# Mutating a helical minibinder against an alkyl sulfatase dimerisation domain-containing protein

The starting design was a 93-residue minibinder with four helices, set against a largely helical target: an alkyl sulfatase dimerisation domain-containing protein from Actinomycetota, or possibly one domain of it. All structures and outcomes here were computed, so treat them as plausible estimates rather than measurements.

Target sequence: MGGTAELITKATKAFEEGDYRWVVQVMNHAVFADPNNAEARNLQADAFEQLGYQSESGTWRNAYLTAARELRYGSLRIPASMGRQIAHAIQLINSLT

Starting binder: SSPEKDAAFVSLVAGAPLKHRDLLLEMLQEFGKEAEYEEELGYGGEELNEEEVQILIMLATQRFLRRYFEKYGEKVSLEDAMKVKQMFVNVFQ

The predicted pose of the binder on its target:
Amino acid sequence: MGGTAELITKATKAFEEGDYRWVVQVMNHAVFADPNNAEARNLQADAFEQLGYQSESGTWRNAYLTAARELRYGSLRIPASMGRQIAHAIQLINSLT
Amino acid sequence: SSPEKDAAFVSLVAGAPLKHRDLLLEMLQEFGKEAEYEEELGYGGEELNEEEVQILIMLATQRFLRRYFEKYGEKVSLEDAMKVKQMFVNVFQ
């Protein structure tokens, strides 16, 4: 994998060529390797924005644009529909202690 | 969900370092409060499609890794990061 800086350089070129899905996938690796790398997060956010603008589905557009906002600003929206799964997971973890 | 999924999740979390379990619990408690808030505003009820779930898993995992570094000053190994991702897979799928 030639280092995070090289990966970002390749992903920037791919972004300029419009290959936004590849940018999202590759930047996930960069962020895993260096979670505080703002350049990688912002590039991934830029790619999600482009995917959102190009989406014909409102649900997919919302998901992509939300992901971009969360990458940039650090807020994570959790829909009400996830509440039961989250509560169940908490209960399981608490059973360990 | 199913007893098999519950057992797999419990096994995965029980085998994790204590710092990972503590942060996971803290984050899930925050997520639970956000889901309650969404319900109170009347925005609830929509199920996420497959891609939305994968994006949520990705974002939750990345937030875990970032907050872990901010809190403890050390990185989670790649192997352990994948286990954390699997924990969020088990929560959200």
């Amino acid at each position: 994998m030639g280092g995070t800086a090289e990966l970002i350089t390749k992903a920037t070129k791919a972004f300029e060529e419009g290959d936004y899905r590849w940018v999202v996938q590759v930047m996930n690796h960069a962020v895993f390797a260096d979670p505080n790398n703002a350049e990688a997060r912002n590039l991934q956010a830029d790619a999600f924005e482009q995917l959102g603008y190009q989406s014909e589905s409102g649900t997919w557009r919302n998901a992509y644009l939300t992901a971009a906002r969360e990458l940039r600003y650090g807020s994570l929206r959790i829909p009400a529909s996830m509440g039961r799964q989250i509560a169940h997971a908490i209960q399981l973890i608490n059973s360990l202690t | 969900s199913s007893p098999e999924k519950d057992a797999a999740f419990v096994s995965l979390v029980a085998g994790a370092p204590l710092k990972h379990r503590d942060l996971l619990l803290e984050m899930l408690q925050e997520f639970g409060k956000e889901a309650e808030y969404e319900e109170e505003l009347g925005y609830g009820g929509e199920e996420l499609n497959e891609e939305e779930v994968q994006i949520l898993i990705m974002l939750a995992t990345q937030r875990f890794l970032r907050r872990y570094f901010e809190k403890y000053g050390e990185k989670v190994s790649l192997e352990d990061a994948m286990k954390v991702k699997q924990m969020f897979v088990n929560v959200f799928q």

The binder's first helix lay against target H88 to L96, and its second reached the target loop around I78. Helix 3 crossed a broad surface including target W60, F48, L71 and F32, while the end of helix 4 rested on target M82, I86 and A89. Each variant was compared with its parent, the best design up to that point. All mutations were in the binder.

## R66E and E70Q

In helix 3, R66 lay against target P35, near the like charge of target R41, and E70 grazed target N36. With both mutated, the modelled interface was essentially unchanged, and the parent stayed.

E66 still met target P35, and Q70 hydrogen-bonded to target N36. Contacts elsewhere with target Y64, F32 and N36 were lost, perhaps offsetting any relief of repulsion.

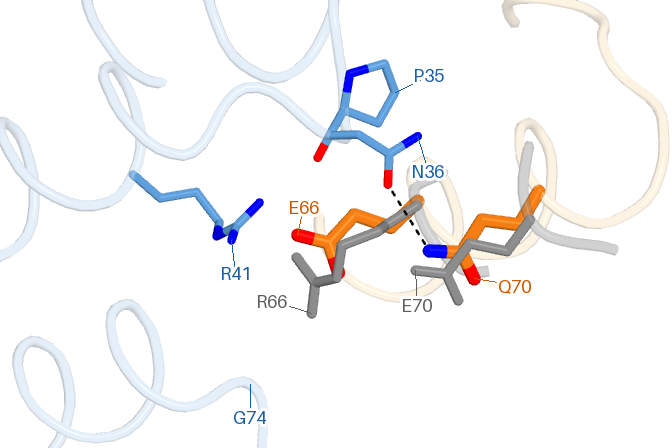
R66E and E70Q, with old side chains in gray, new ones in orange, and target P35, N36, R41 and G74 in blue. In every panel, a dashed line is a polar contact in that particular model; the text counts only contacts that most of the models share.

## E51K

E51, early in helix 3, formed a salt bridge with target R21, touched target W60 and Y64, and hydrogen-bonded to the latter. Reversing its charge made little difference to the modelled interface and was not adopted.

K51 retained only the contact with target W60, suggesting that the glutamate's polar interactions brought little net benefit.

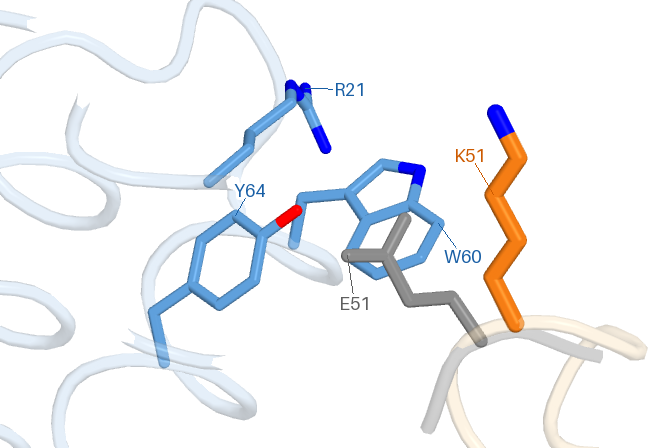
E51K beside target R21, W60 and Y64.

## V91P

V91 sat near the end of helix 4, against target I86 and A89. With proline there, the modelled interface deteriorated sharply, and the variant was dropped.

The binder could no longer be placed reliably. Proline lacks the amide hydrogen a helix uses, so it may have distorted this contact region.

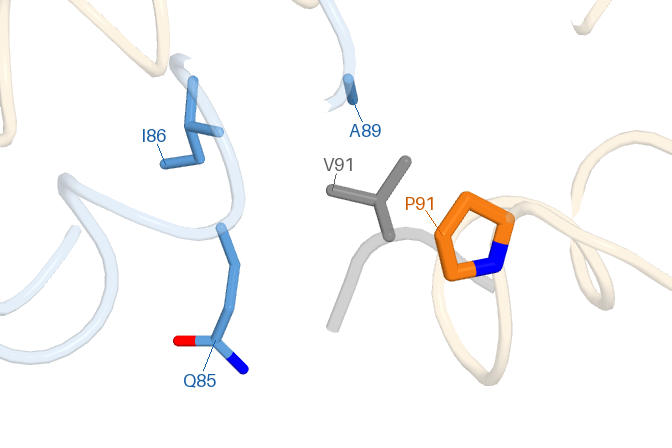
V91P laid onto the parent's pose, with target Q85, I86 and A89.

## F9M and F92Y

F9 in helix 1 touched target A89, L92 and I93. F92 in helix 4 touched target M82 and I86, and its backbone hydrogen-bonded to target Q85. The modelled interface deteriorated severely, so neither mutation was kept.

No trustworthy arrangement emerged. A flexible methionine or an added hydroxyl could each have upset a hydrophobic patch, but their effects could not be separated.

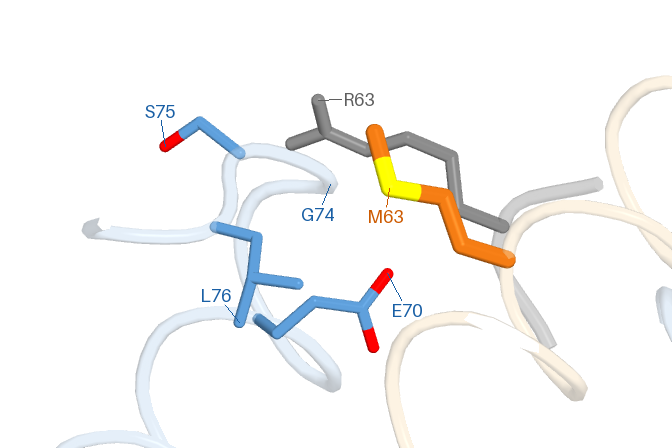
R63M with target E70, G74, S75 and L76.

Correction of order aside, the figure above belongs to R63M, which was tried on the same parent just before F9M and F92Y.

## R63M

R63 in helix 3 hydrogen-bonded to the backbone of target G74. Methionine left the modelled interface about level, and the parent was retained.

M63 lay against target E70 and L76, while binder Q62 lost contact with target F32. Nonpolar packing apparently compensated for the hydrogen bond.

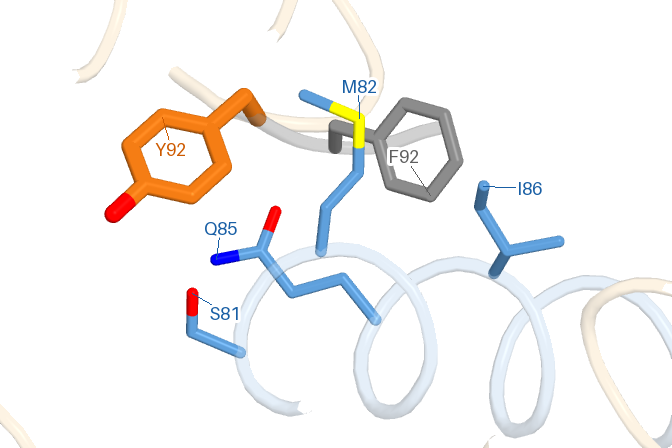
F92Y, from the F9M and F92Y variant, with target S81, M82, Q85 and I86.

## A14M

A14 in helix 1 touched target L96. Enlarging it had no clear effect on the modelled interface, so alanine stayed.

M14 reached only the same leucine, and other contacts disappeared, including binder V10 with target L96. The extra bulk seemed to find nothing new to fill.

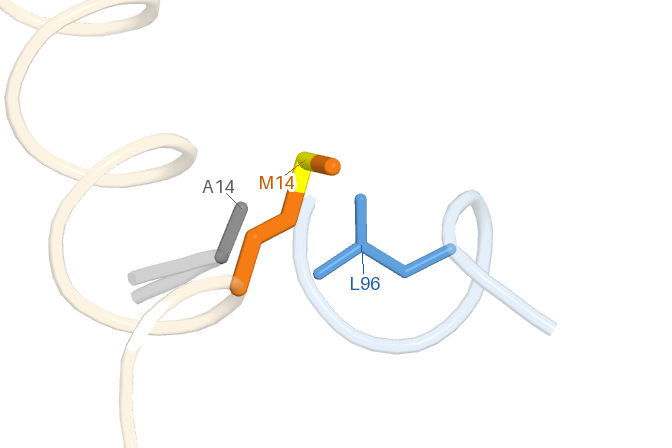
A14M next to target L96.

## E34Y

E34 in helix 2 rested on target I78. With tyrosine, the modelled interface held steady, and the parent remained.

Y34 also rested on target I78, so the ring apparently added little.

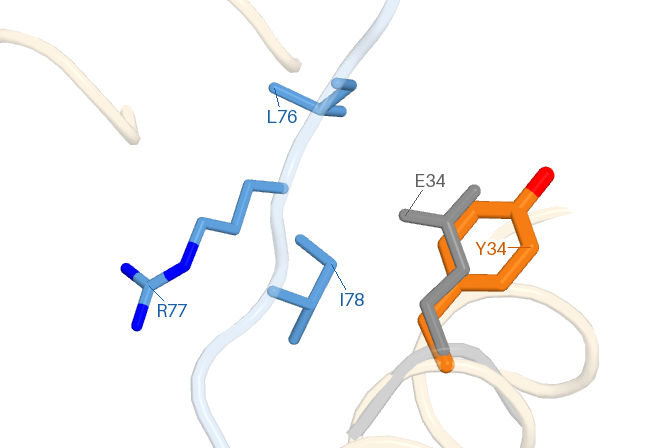
E34Y alongside target L76, R77 and I78.

## Q62L

Q62 in helix 3 hydrogen-bonded to target N28 and Q44 and touched target V31 and F32. The modelled interface deteriorated with leucine, which was discarded.

L62 only brushed target V31, A67, E70 and L71, and binder M58, L59 and F69 also lost contacts. Leucine cannot replace an amide's hydrogen bonds, which probably helped position this helix.

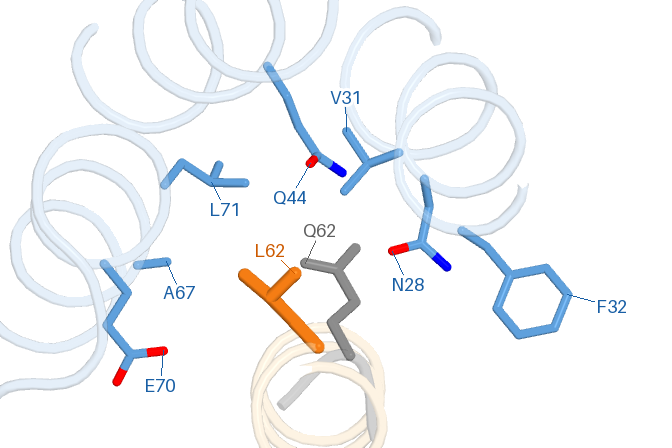
Q62L among target N28, V31, F32, Q44, A67, E70 and L71.

## Y43H

Y43, in the loop between helices 2 and 3, had no consistent contact with the target. Histidine improved the modelled interface, and this variant became the parent.

H43 made only glancing contact with target R77 and A80, while binder Q62 lost its contact with target F32. These small changes did not explain the gain.

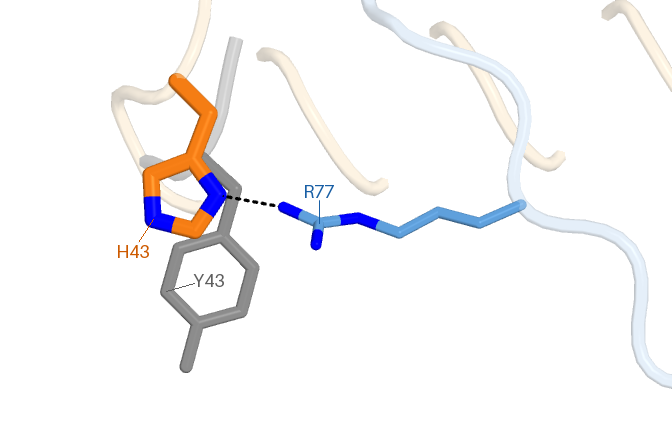
Y43H near target R77.

## L59G

L59, midway along helix 3, nestled among target A67, E70, L71 and L76. Removing its side chain made the modelled interface deteriorate, so leucine stayed.

G59 scarcely reached target E70. Binder M58 lost target F48, and binder Q62 and R63 lost hydrogen bonds to target N28 and G74, respectively. A cavity and a more flexible helix likely loosened the whole neighbourhood.

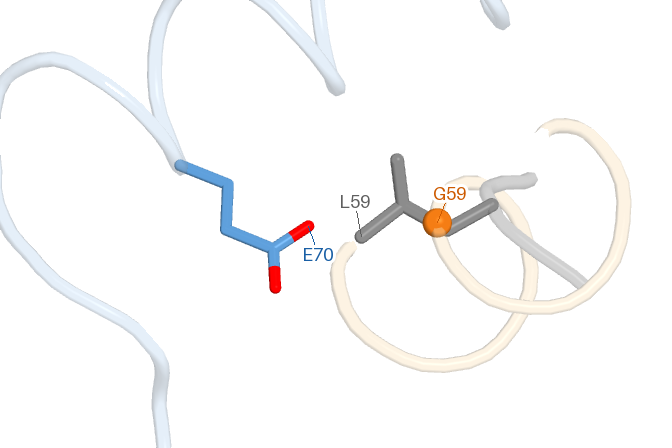
L59G near target E70, with the parent laid onto the variant's pose.

## Q54E

Q54 in helix 3 had no lasting partner on the target. The modelled interface was much the same with glutamate, which was not carried forward.

E54 found no partner either, so the added charge presumably had little to act on.

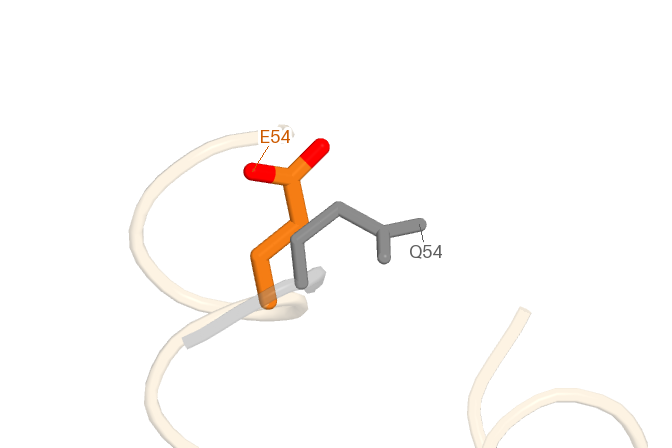
Q54E, with no target residue close enough to draw.

## E51P and L65F

In this parent, E51 paired with target R21, touched target W60 and hydrogen-bonded to target Y64. Farther along helix 3, L65 lay on target F32 and P35. Together the mutations caused the modelled interface to deteriorate, and both were dropped.

P51 touched target T59 and W60, while F65 kept only target F32. Contacts shifted elsewhere, with the binder's loop losing target S81 and M82. Either proline's rigidity or phenylalanine's bulk might have changed how the binder sat.

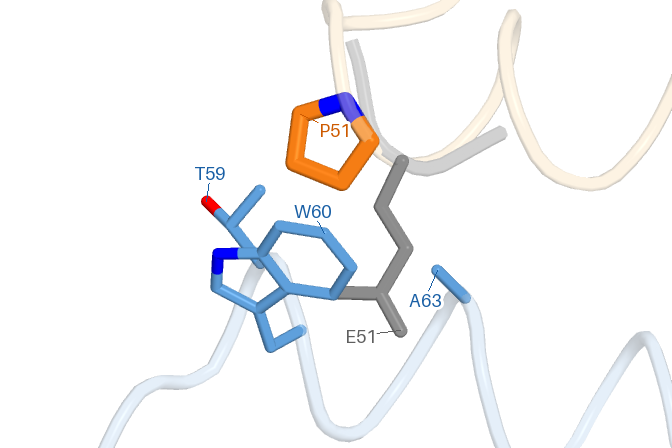
E51P with target T59, W60 and A63, the parent laid onto the variant's pose.

## E51L

E51, still engaging target R21, W60 and Y64, was next changed to leucine. The modelled interface improved, giving a new parent with both Y43H and E51L.

L51 gave up the polar bonds and packed against target W60 and Y64. Binder M58 and K85 gained contacts with target L71 and F32, respectively, although binder I55 lost target Y64 and binder F92 lost its backbone hydrogen bond. The aromatic patch probably suited leucine better than either charged residue, without the helix strain that proline can bring.

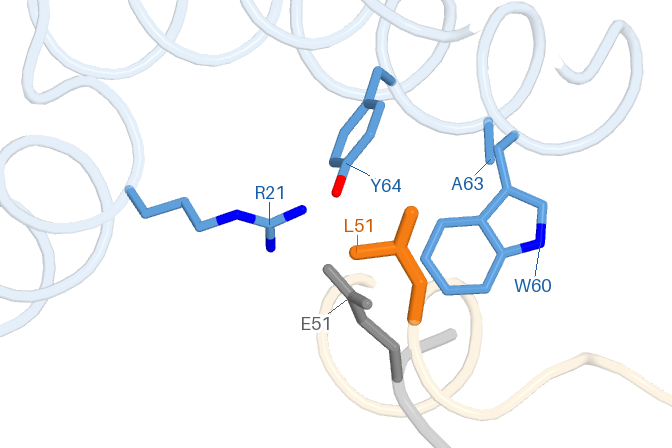
E51L with target R21, W60, A63 and Y64.

## E34Q and L65A

E34 now touched target R77 and I78 and hydrogen-bonded to the latter's backbone, while L65 lay on target F32 and P35. With this pair the modelled interface improved, and both mutations joined the parent.

Q34 hydrogen-bonded to the backbones of target L76 and I78, plausibly because an amide can both donate and accept. A65 only skimmed target P35, and binder K75 exchanged a salt bridge with target D34 for a hydrogen bond to the backbone of target A33. Either mutation, or both, could have supplied the gain.

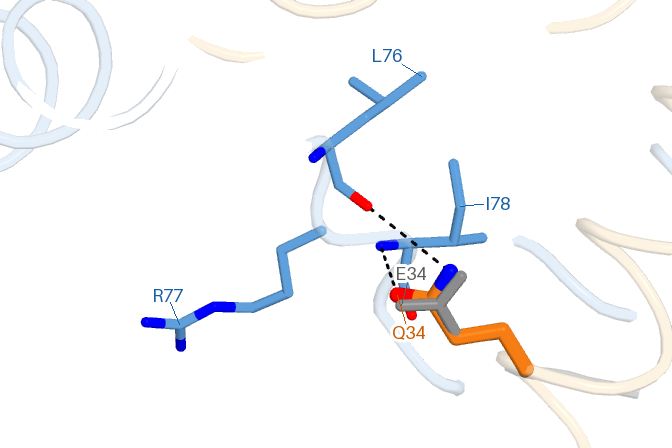
E34Q beside target L76, R77 and I78.

## E47V

E47, in the loop before helix 3, lightly touched target S81. The modelled interface deteriorated with valine, and the parent stood.

V47 made similarly faint contact, and binder E46 even gained a salt bridge with target R77. The contacts left this result unexplained.

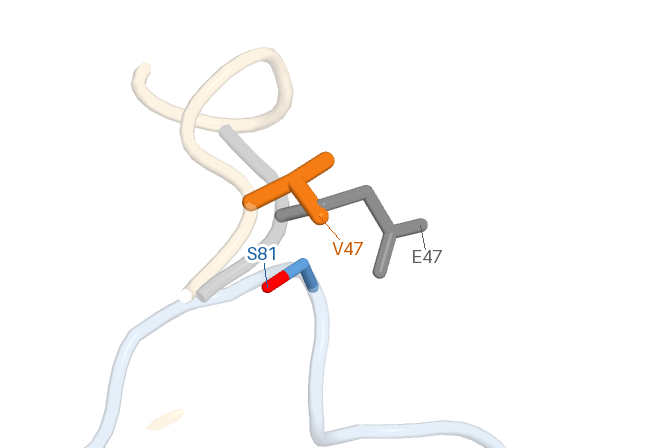
E47V near target S81.

## V10A and R63A

V10 in helix 1 met target L92 and L96, while R63 bonded to the backbone of target G74 and touched target L76. When both were shortened, the modelled interface deteriorated, and the pair was set aside.

A10 hardly reached target L96, and A63 had no stable contact. Unlike methionine at position 63, alanine offered no replacement packing, though the loss at position 10 may have mattered as much.

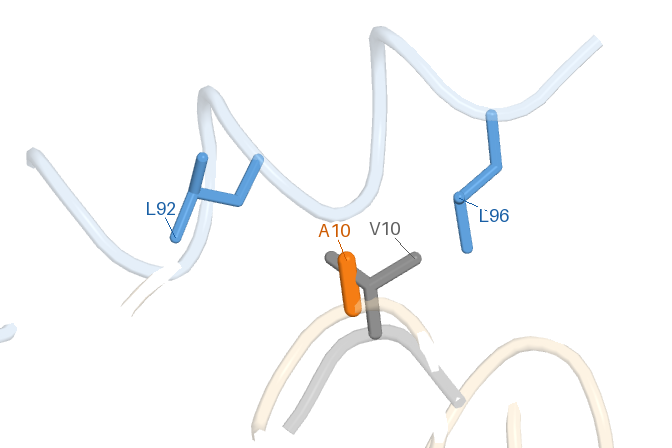
V10A with target L92 and L96.

## K19T and A65L

K19 in helix 2 had no regular target contact, and A65 just reached target P35. This combination made the modelled interface deteriorate and was not kept.

T19 remained without a partner, while L65 regained target F32 and P35, and binder M82 and K85 also met target F32. More contact did not ensure a better prediction. The result fitted a preference for a small residue at position 65, but that position was never mutated alone.

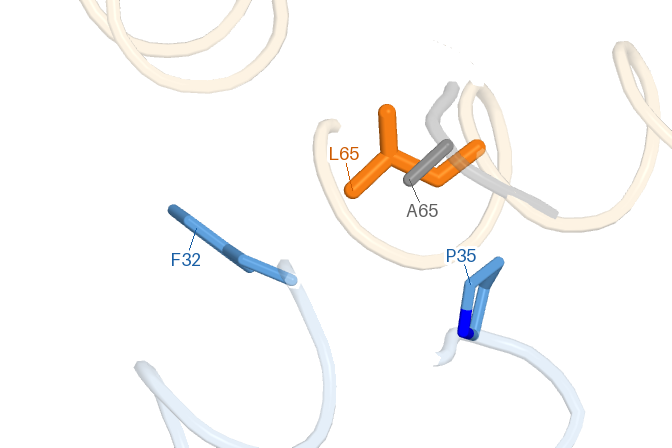
A65L with target F32 and P35.

## The design with E34Q, Y43H, E51L and L65A

The best design carried these four mutations. Its modelled interface was greatly improved over the start and was predicted with confidence.

Final binder: SSPEKDAAFVSLVAGAPLKHRDLLLEMLQEFGKQAEYEEELGHGGEELNELEVQILIMLATQRFARRYFEKYGEKVSLEDAMKVKQMFVNVFQ

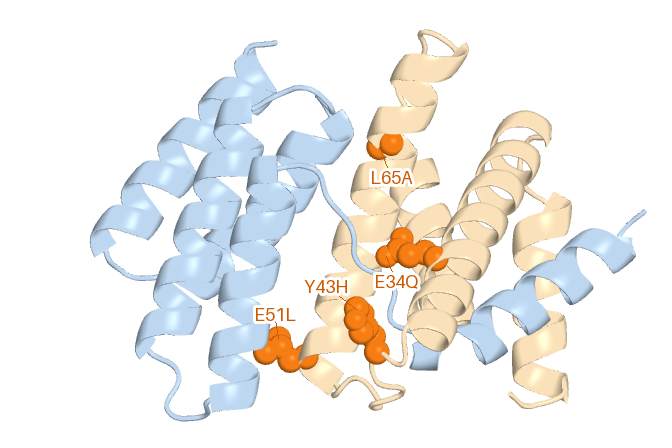
The final complex, with the target pale blue, the binder pale orange and the side chains that differ from the start as orange spheres.

## What this target wants from a binder

The predictions favored a mostly hydrophobic helix 3, with binder L51 on target W60 and Y64 and binder L59 against target E70, L71 and L76. They also favored an amide at binder position 62, bonding to target N28 and Q44. Position 63 accepted either long side chain tried, arginine or methionine.

Binder Q34, along the target's loop backbone, and a small A65 were favored as a pair. In the binder's loop, H43 and E47 were preferred for unclear reasons. Hydrophobic binder F9, V10, V91 and F92 covered the target's last helix, although only V91 was tested alone.

The predictions argued against glycine at 59, leucine at 62, valine at 47 and especially proline at 91. They also disfavored F9M with F92Y, E51P with L65F, V10A with R63A, and K19T with A65L, without showing which member of each pair was responsible.